# A helical minibinder on the strand surface of RimM

The binder covers a patch of β-strands and connecting loops on ribosome maturation factor RimM from Bacteroidota. An exposed phenylalanine and a proline form the hydrophobic middle of this patch, and several acidic side chains lie around its rim.

Target sequence: MDNNYINIGKIVSVHALNGEVIIKHALGKKTIFKEGDVIFVEQVKGAYLPHFVTSSKAKTEEETILQFDDIDSREKALKFIKKQVWLTEEDFAKYAAKNSPIALIGFTLLNEGEKLGIIDEVIEQPHQVLLTIKINGKEALIPLHEETLDNIDRKKKEVHVTLPDGLLEIYLE

Starting binder: MTLEEVQAKRKALLAKAQPQFRRAYEELERTGDLEAYTREIARLYNMHRPEMAEIAQLEREARAQ

Folding the sequences together gives this model.
């Protein structure tokens, strides 16, 4: 009954006069949504409201211009600024670039060959990527660095790292 | 089916589905019951998903003509 939703970014601005919005997203490529696609907009924390896309234009690799069916004025569009946008897991799989960090959601993270957990979220920052997993029911933020990354096996959906000593101690206790 | 007929079918689906989603959100605003809202949105979305898929397939067929 429940859907799994993946956060792909947020609405950062309005565009033009007829209610278009710009989303900043982490899909990893110039993205154009199809007419009739559904994007879930987080109205308040945890409350995702489906919106149908009526038109879409790519702006950059990280930004897409969208028109939603029921948002037809700049005034209405302004109310959407800063809201997070989500796709169902099925739709996310259609759009995410295979080489994007966000495509690592759902992969198994292994430290020195031992499973740590399943990657729930990917947080992209200017100089690093953080992977979110659960260890003993607690959220852990694991850096993905060139220095710690051993291998990404996309066929097995595995990320292999060698983490510094001490990083995991706060989560294991 | 022509592309125009497909677009009319999509418009009809949206006209049906959007009020249902809006009404579910209005109920959340009234009750504050996020869990019930989440279940209702999932139910509504999944109820319409077969027709959404059918329309997408019809569009692909119409554009291939």
């Amino acid at each position: 009954m429940d859907n799994n939703y993946i956060n792909i970014g947020k609405i950062v601005s309005v565009h033009a006069l007829n209610g278009e919005v710009i989303i900043k997203h982490a899909l990893g490529k110039k993205t154009i949504f199809k007419e009739g696609d559904v994007i879930f907009v987080e109205q308040v924390k945890g409350a995702y409201l489906p919106h149908f896309v009526t038109s879409s234009k790519a702006k950059t690799e990280e930004e897409t211009i969208l028109q939603f069916d029921d948002i037809d004025s700049r005034e209405k569009a302004l109310k959407f600024i800063k809201k997070q946008v989500w796709l169902t897991e099925e739709d996310f799989a259609k759009y995410a670039a295979k080489n994007s960090p966000i495509a690592l959601i759902g992969f198994t993270l292994l430290n020195e060959g031992e499973k740590l957990g399943i990657i729930d979220e990917v947080i992209e920052q200017p100089h690093q990527v953080l992977l979110t997993i659960k260890i003993n029911g607690k959220e852990a933020l694991i850096p993905l660095h060139e220095e710690t990354l051993d291998n990404i096996d996309r066929k097995k959906k595995e990320v292999h790292v060698t983490l510094p000593d001490g990083l995991l101690e706060i989560y294991l206790e | 089916m022509t592309l125009e007929e497909v677009q009319a079918k999509r418009k009809a689906l949206l006209a049906k589905a959007q009020p249902q989603f809006r009404r579910a959100y209005e109920e959340l605003e009234r009750t504050g019951d996020l869990e019930a809202y989440t279940r209702e949105i999932a139910r509504l979305y999944n109820m319409h998903r077969p027709e959404m898929a059918e329309i997408a397939q019809l569009e692909r067929e119409a554009r291939a003509q």

The binder has 65 residues and meets RimM with two helices. Helix 1 sets L14, A17, Q18 and F21 around target F52, while helix 2 lays L34, Y37 and I41 along the target stretch from G46 to P50.

All structures and binding effects here come from a computer model, and none is measured. Each round makes one or two swaps in the parent, the best design so far, and is compared with that parent.

## The rim of the site

Round 1 combines R10E/L34I, and predicted binding is much weaker. Binder R10, on helix 1, rests against target E35. The glutamate gains a hydrogen bond to the backbone of target G36 but puts a negative charge beside E35. On helix 2, L34 lies against target G46 and A47, whereas isoleucine only grazes K45 and G46. Repulsion is a plausible cause, though this pair cannot separate the two swaps.

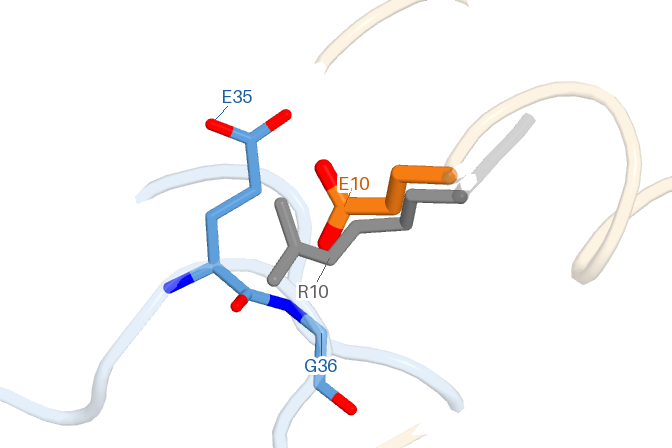
R10E beside target E35 and G36, with the old side chain in gray, the new one in orange and target residues in blue. These views use one predicted model apiece and draw its polar contacts as dashes; only those that persist from model to model count as bonds in the text.

Round 2, L34F/M52S, is predicted to impair binding severely. Both positions are on helix 2, where L34 meets target G46 and A47, and M52 touches target F52. The model cannot place the variant reliably. A ring may be too bulky at 34, or serine too small and polar to cover F52, or both.

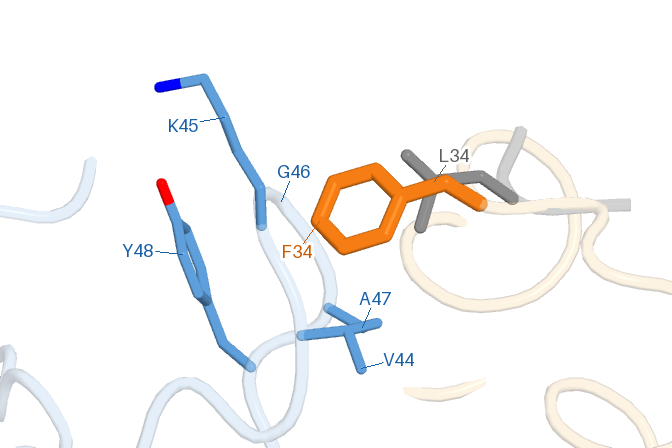
L34F near target V44 through Y48, with the variant laid onto the parent's pose.

With N46R in round 3, the design is far less likely to bind, by the model. Binder N46, on helix 2, makes a hydrogen bond to target N3. Arginine may be too long to reproduce it, but there is no dependable pose in which to check. The starting design remains the parent.

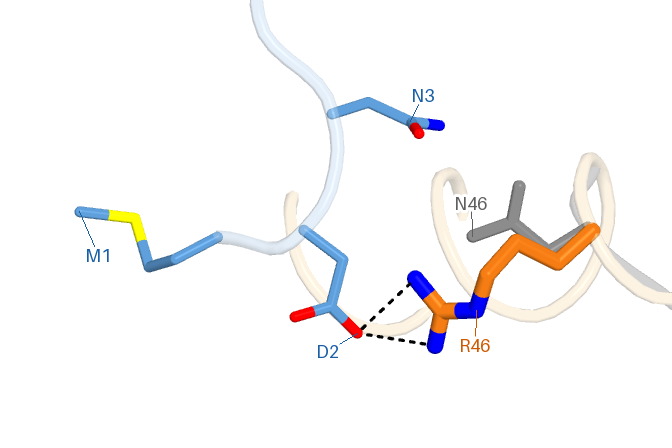
N46R near target M1, D2 and N3.

## The central strand and its surroundings

Round 4 tries L14F, and predicted binding is stronger. The leucine on helix 1 contacts target F52 and D69, and phenylalanine keeps both while also reaching G36. Nearby, binder R10 gains a salt bridge to target E35, and binder Q18 trades its contact with target F52 for a hydrogen bond to the backbone of P50. The ring probably covers this surface more fully, and the L14F variant becomes the parent.

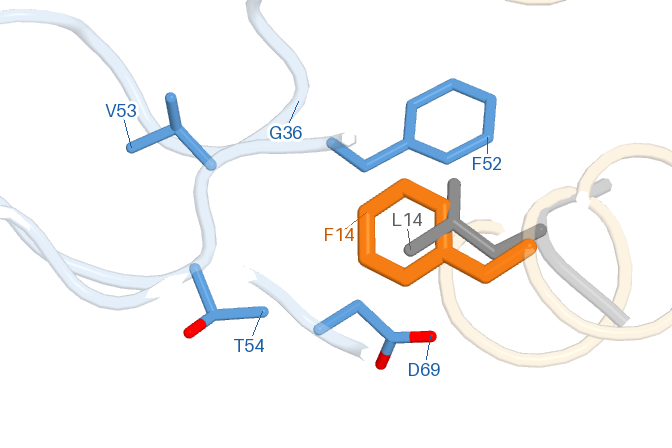
L14F among target G36, F52, V53, T54 and D69.

In round 5, F21L has a large negative predicted effect. Binder F21 reaches from helix 1 across target P50 and F52, and with leucine there the model finds no convincing placement. Aromatic rings pack well against both proline and phenylalanine, so hydrophobicity alone seems insufficient here.

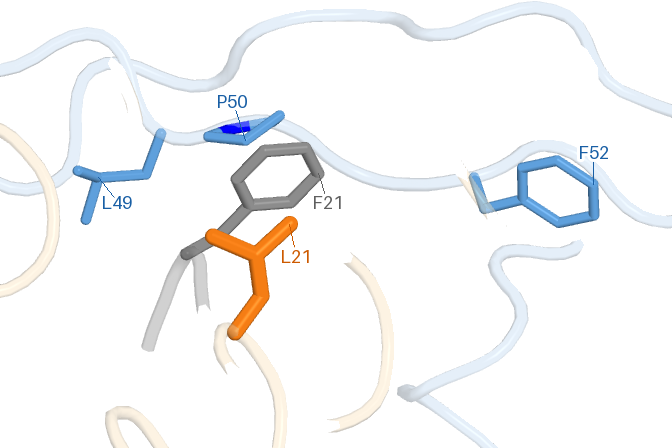
F21L beside target L49, P50 and F52.

Round 6 puts N46R into the L14F parent, and predicted binding is weaker. The hydrogen bond to target N3 disappears, and the arginine finds no lasting partner. Binder F14 picks up target T54, and binder E59 no longer sits near the like-charged target E35, but these changes apparently do not make up for the loss.

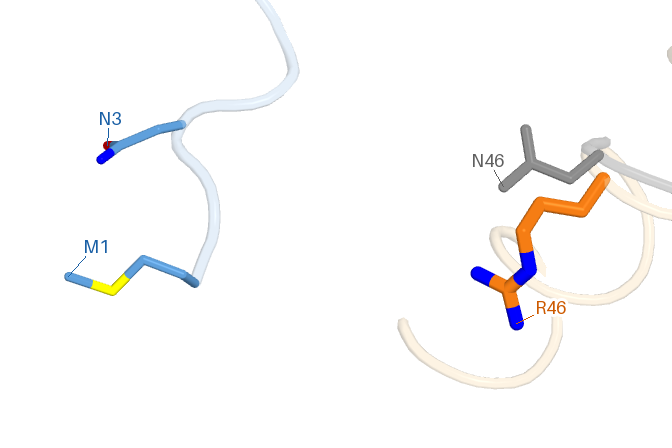
N46R with target M1 and N3.

F21V, in round 7, is predicted to impair binding. Valine keeps target P50 and touches L49 but loses F52. Binder Y25 also gains contact with target L49, while binder Q18 loses its bond to the P50 backbone. Taken with the leucine variant, this suggests that a smaller aliphatic side chain cannot replace a ring spanning P50 and F52.

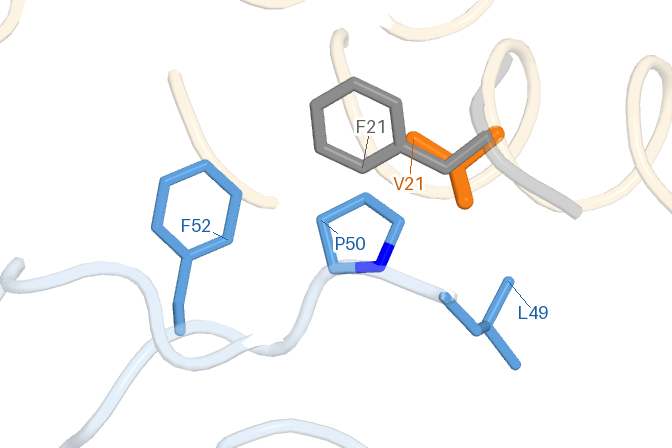
F21V beside target L49, P50 and F52.

Round 8 makes the swap Y37F, and the model rates the design much less likely to bind. Binder Y37, on helix 2, lies against target A47 and Y48 and hydrogen-bonds to the Y48 backbone. The variant has no trustworthy pose. Since phenylalanine lacks only the hydroxyl, that hydrogen bond is probably an important anchor.

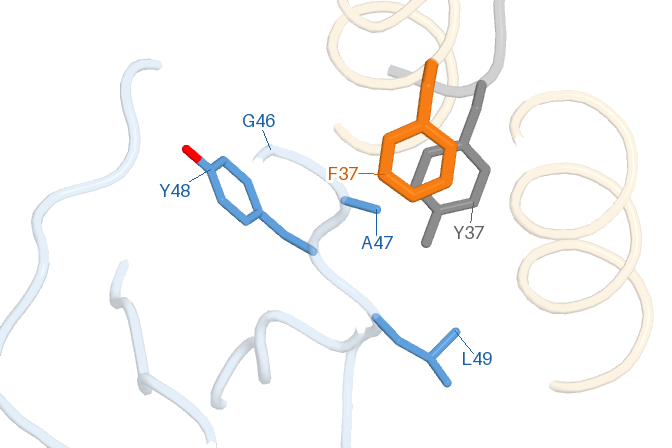
Y37F alongside target G46, A47, Y48 and L49.

For A17L in round 9, the predicted effect is negative. Both alanine and leucine touch target F52 from helix 1, but the variant loses the salt bridge from binder R10 to target E35 and the bond from binder Q18 to target P50. The larger side chain may prop the helix away from the surface.

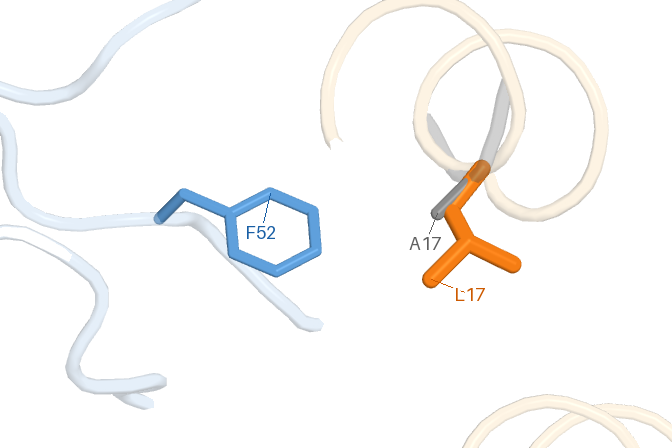
A17L next to target F52.

Round 10 introduces L28P, and predicted binding is weaker. Binder L28 only brushes target A47, and proline makes no stable contact, yet the binder shifts. Its Q7 now meets target K34 and the E35 backbone, its R10 leaves target E35 for G36, and its Q18 loses the bond to target P50. Proline lacks a backbone amide hydrogen, so it likely distorts helix 1, which would explain changes so far from the swap.

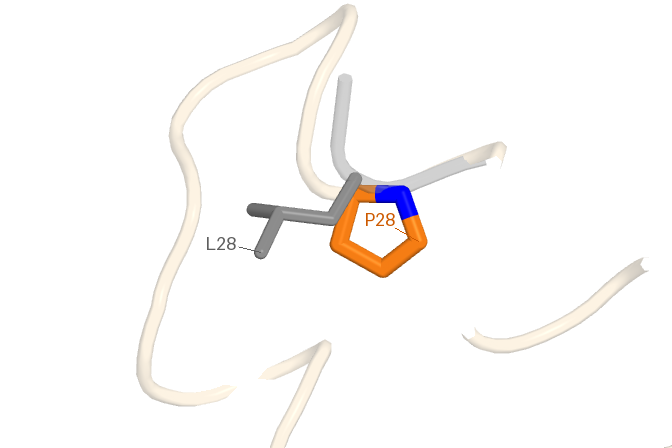
L28P, with the parent binder laid onto the new pose and no target residue close enough to draw.

## The acidic flanks

In round 11, R49Q leaves predicted binding about the same. Binder R49, on helix 2, has only a glancing contact with target E90, and glutamine has no steady partner. The bond from binder N46 to target N3 also goes, which suggests that losing it is not the whole explanation for N46R. The L14F design stays the parent.

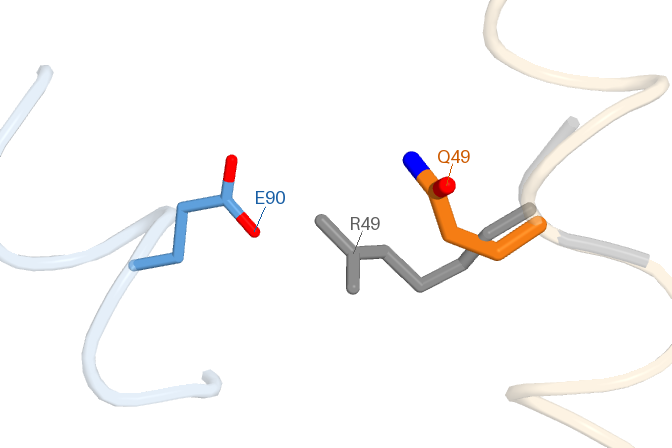
R49Q near target E90.

Round 12 pairs F14I/A56R and is predicted to improve binding. Isoleucine keeps target F52 and D69 but gives up G36. On helix 2, A56 has no stable contact, whereas arginine lies against target K34, hydrogen-bonds to the E35 backbone and forms a salt bridge with D37. Binder R10 loses its salt bridge to target E35, and binder E59 is no longer close to that acid. The arginine is the likelier source of the gain, although neither swap is tested alone. Both are carried forward in the new parent.

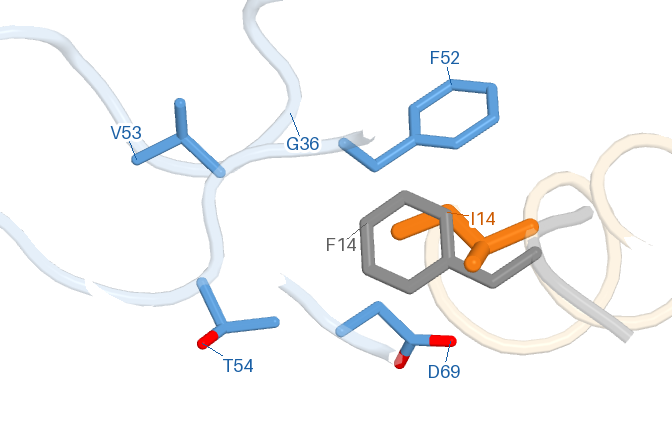
F14I among target G36, F52, V53, T54 and D69.

Round 13, I14V, makes no appreciable difference to predicted binding. Valine touches target F52 and D69 just as isoleucine does, so the extra carbon appears dispensable. The parent keeps I14.

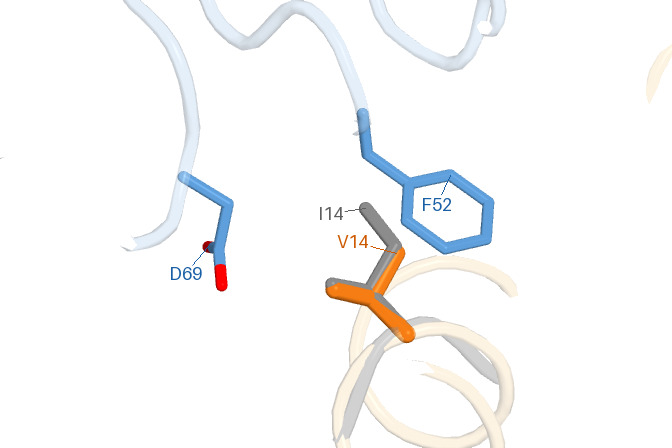
I14V with target F52 and D69.

## The loops and outer strands

With Y25L in round 14, predicted binding is far weaker. In the parent, Y25 extends from helix 1 onto target Q43 and L49. In the variant the binder moves, the leucine meets target I170 and Y171 instead, and binder Q18 loses its bond to the target P50 backbone. The long aromatic side chain seems to help hold the binder in register.

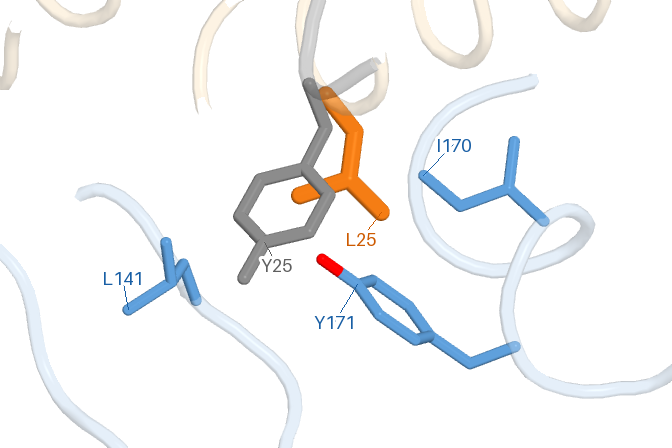
Y25L near target L141, I170 and Y171, with the parent binder laid onto the new pose.

Round 15 tests L34I alone, and the predicted effect is neutral. Leucine's packing against target G46 and A47 gives way to a light touch on K45 and G46, at no evident cost. This points to R10E as the main liability in round 1, with the caution that the parent differs. L34 is retained.

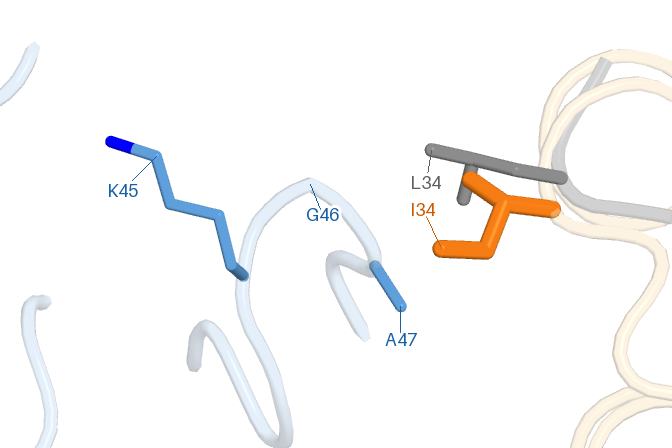
L34I beside target K45, G46 and A47.

R10N, in round 16, makes the design less likely to bind, by the model. In this parent, R10 both rests against target E35 and hydrogen-bonds to its backbone. Asparagine keeps the bond but loses the packing. Arginine's length and positive charge probably both suit this acidic loop, even without a direct salt bridge.

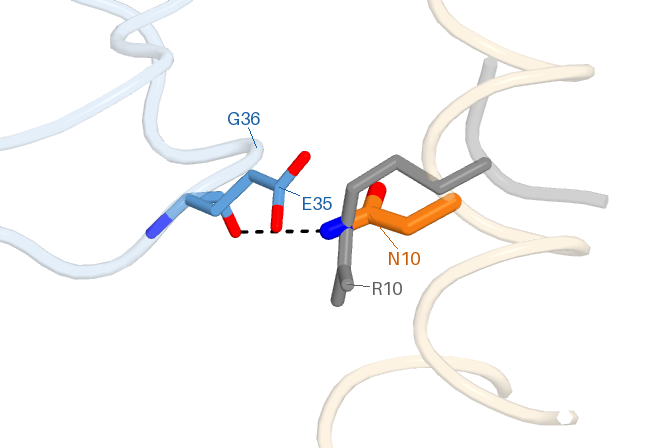
R10N next to target E35 and G36.

Round 17 combines Y25D/L28Y, and the predicted effect is strongly negative. Binder Y25 covers target Q43 and L49, while binder L28 just reaches target A47. The variant cannot be placed with confidence. Replacing the ring at 25 with a short acid is a reasonable suspect given Y25L, but the added bulk at 28 may contribute.

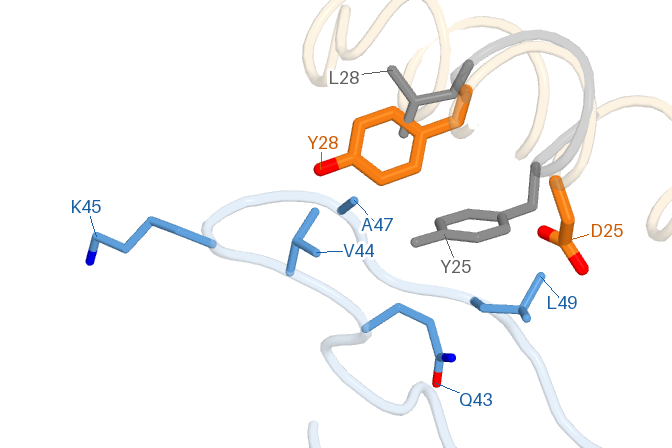
Y25D/L28Y near target Q43, V44, K45, A47 and L49, with the variant laid onto the parent's pose.

In round 18, A42R leaves the design about as likely to bind, by the model. The alanine on helix 2 scarcely reaches target N3, and arginine adds a hydrogen bond to that residue's backbone. An exposed bond near the end of a chain may gain too little to pay for ordering a long side chain. The swap is not kept.

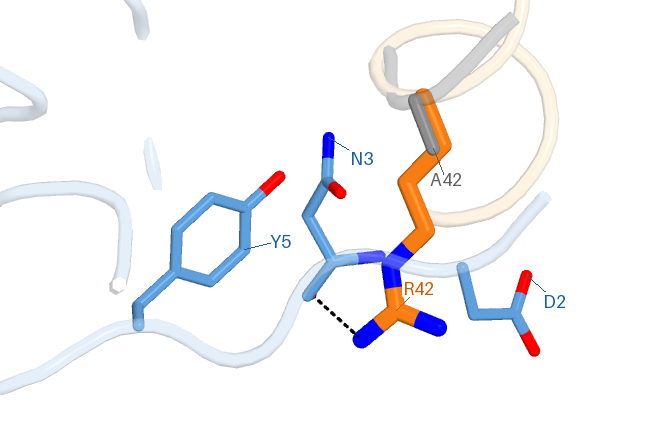
A42R near target D2, N3 and Y5.

## The interface as a whole

The best design is the one from round 12. It differs from the start by L14I/A56R, its predicted binding is much stronger, and the model is confident of its interface.

Final binder: MTLEEVQAKRKALIAKAQPQFRRAYEELERTGDLEAYTREIARLYNMHRPEMAEIRQLEREARAQ

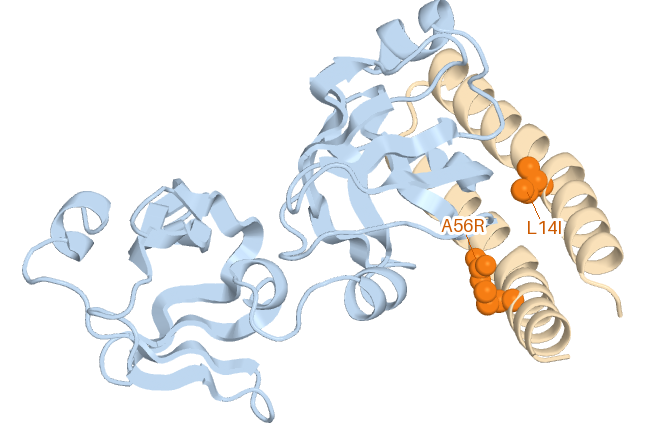
The final complex, with the target in pale blue, the binder in pale orange and the side chains changed by L14I/A56R as orange spheres.

The predictions favor a binder built on three aromatic side chains: F21 over target P50 and F52, Y25 on target Q43 and L49, and Y37 with its hydroxyl bonded to the backbone of target Y48. Beside target F52, binder position 17 does better with alanine than with leucine. Binder position 14 accepts several hydrophobic residues: phenylalanine outranks leucine, and valine matches isoleucine when R56 is present. Binder Q18, I41, Y45 and M52 also line the interface, but none is varied alone, so their requirements remain open.

Around target E35 and D37, the predictions favor long, positively charged side chains, with arginine at binder position 10 and probably at 56. Near target N3, binder position 46 prefers asparagine to arginine, while binder positions 34, 42 and 49 tolerate the single swaps tried. The changes to avoid are shrinking the aromatic anchors, removing the Y37 hydroxyl, adding bulk at 17, placing a short or acidic residue at 10, and putting proline into helix 1.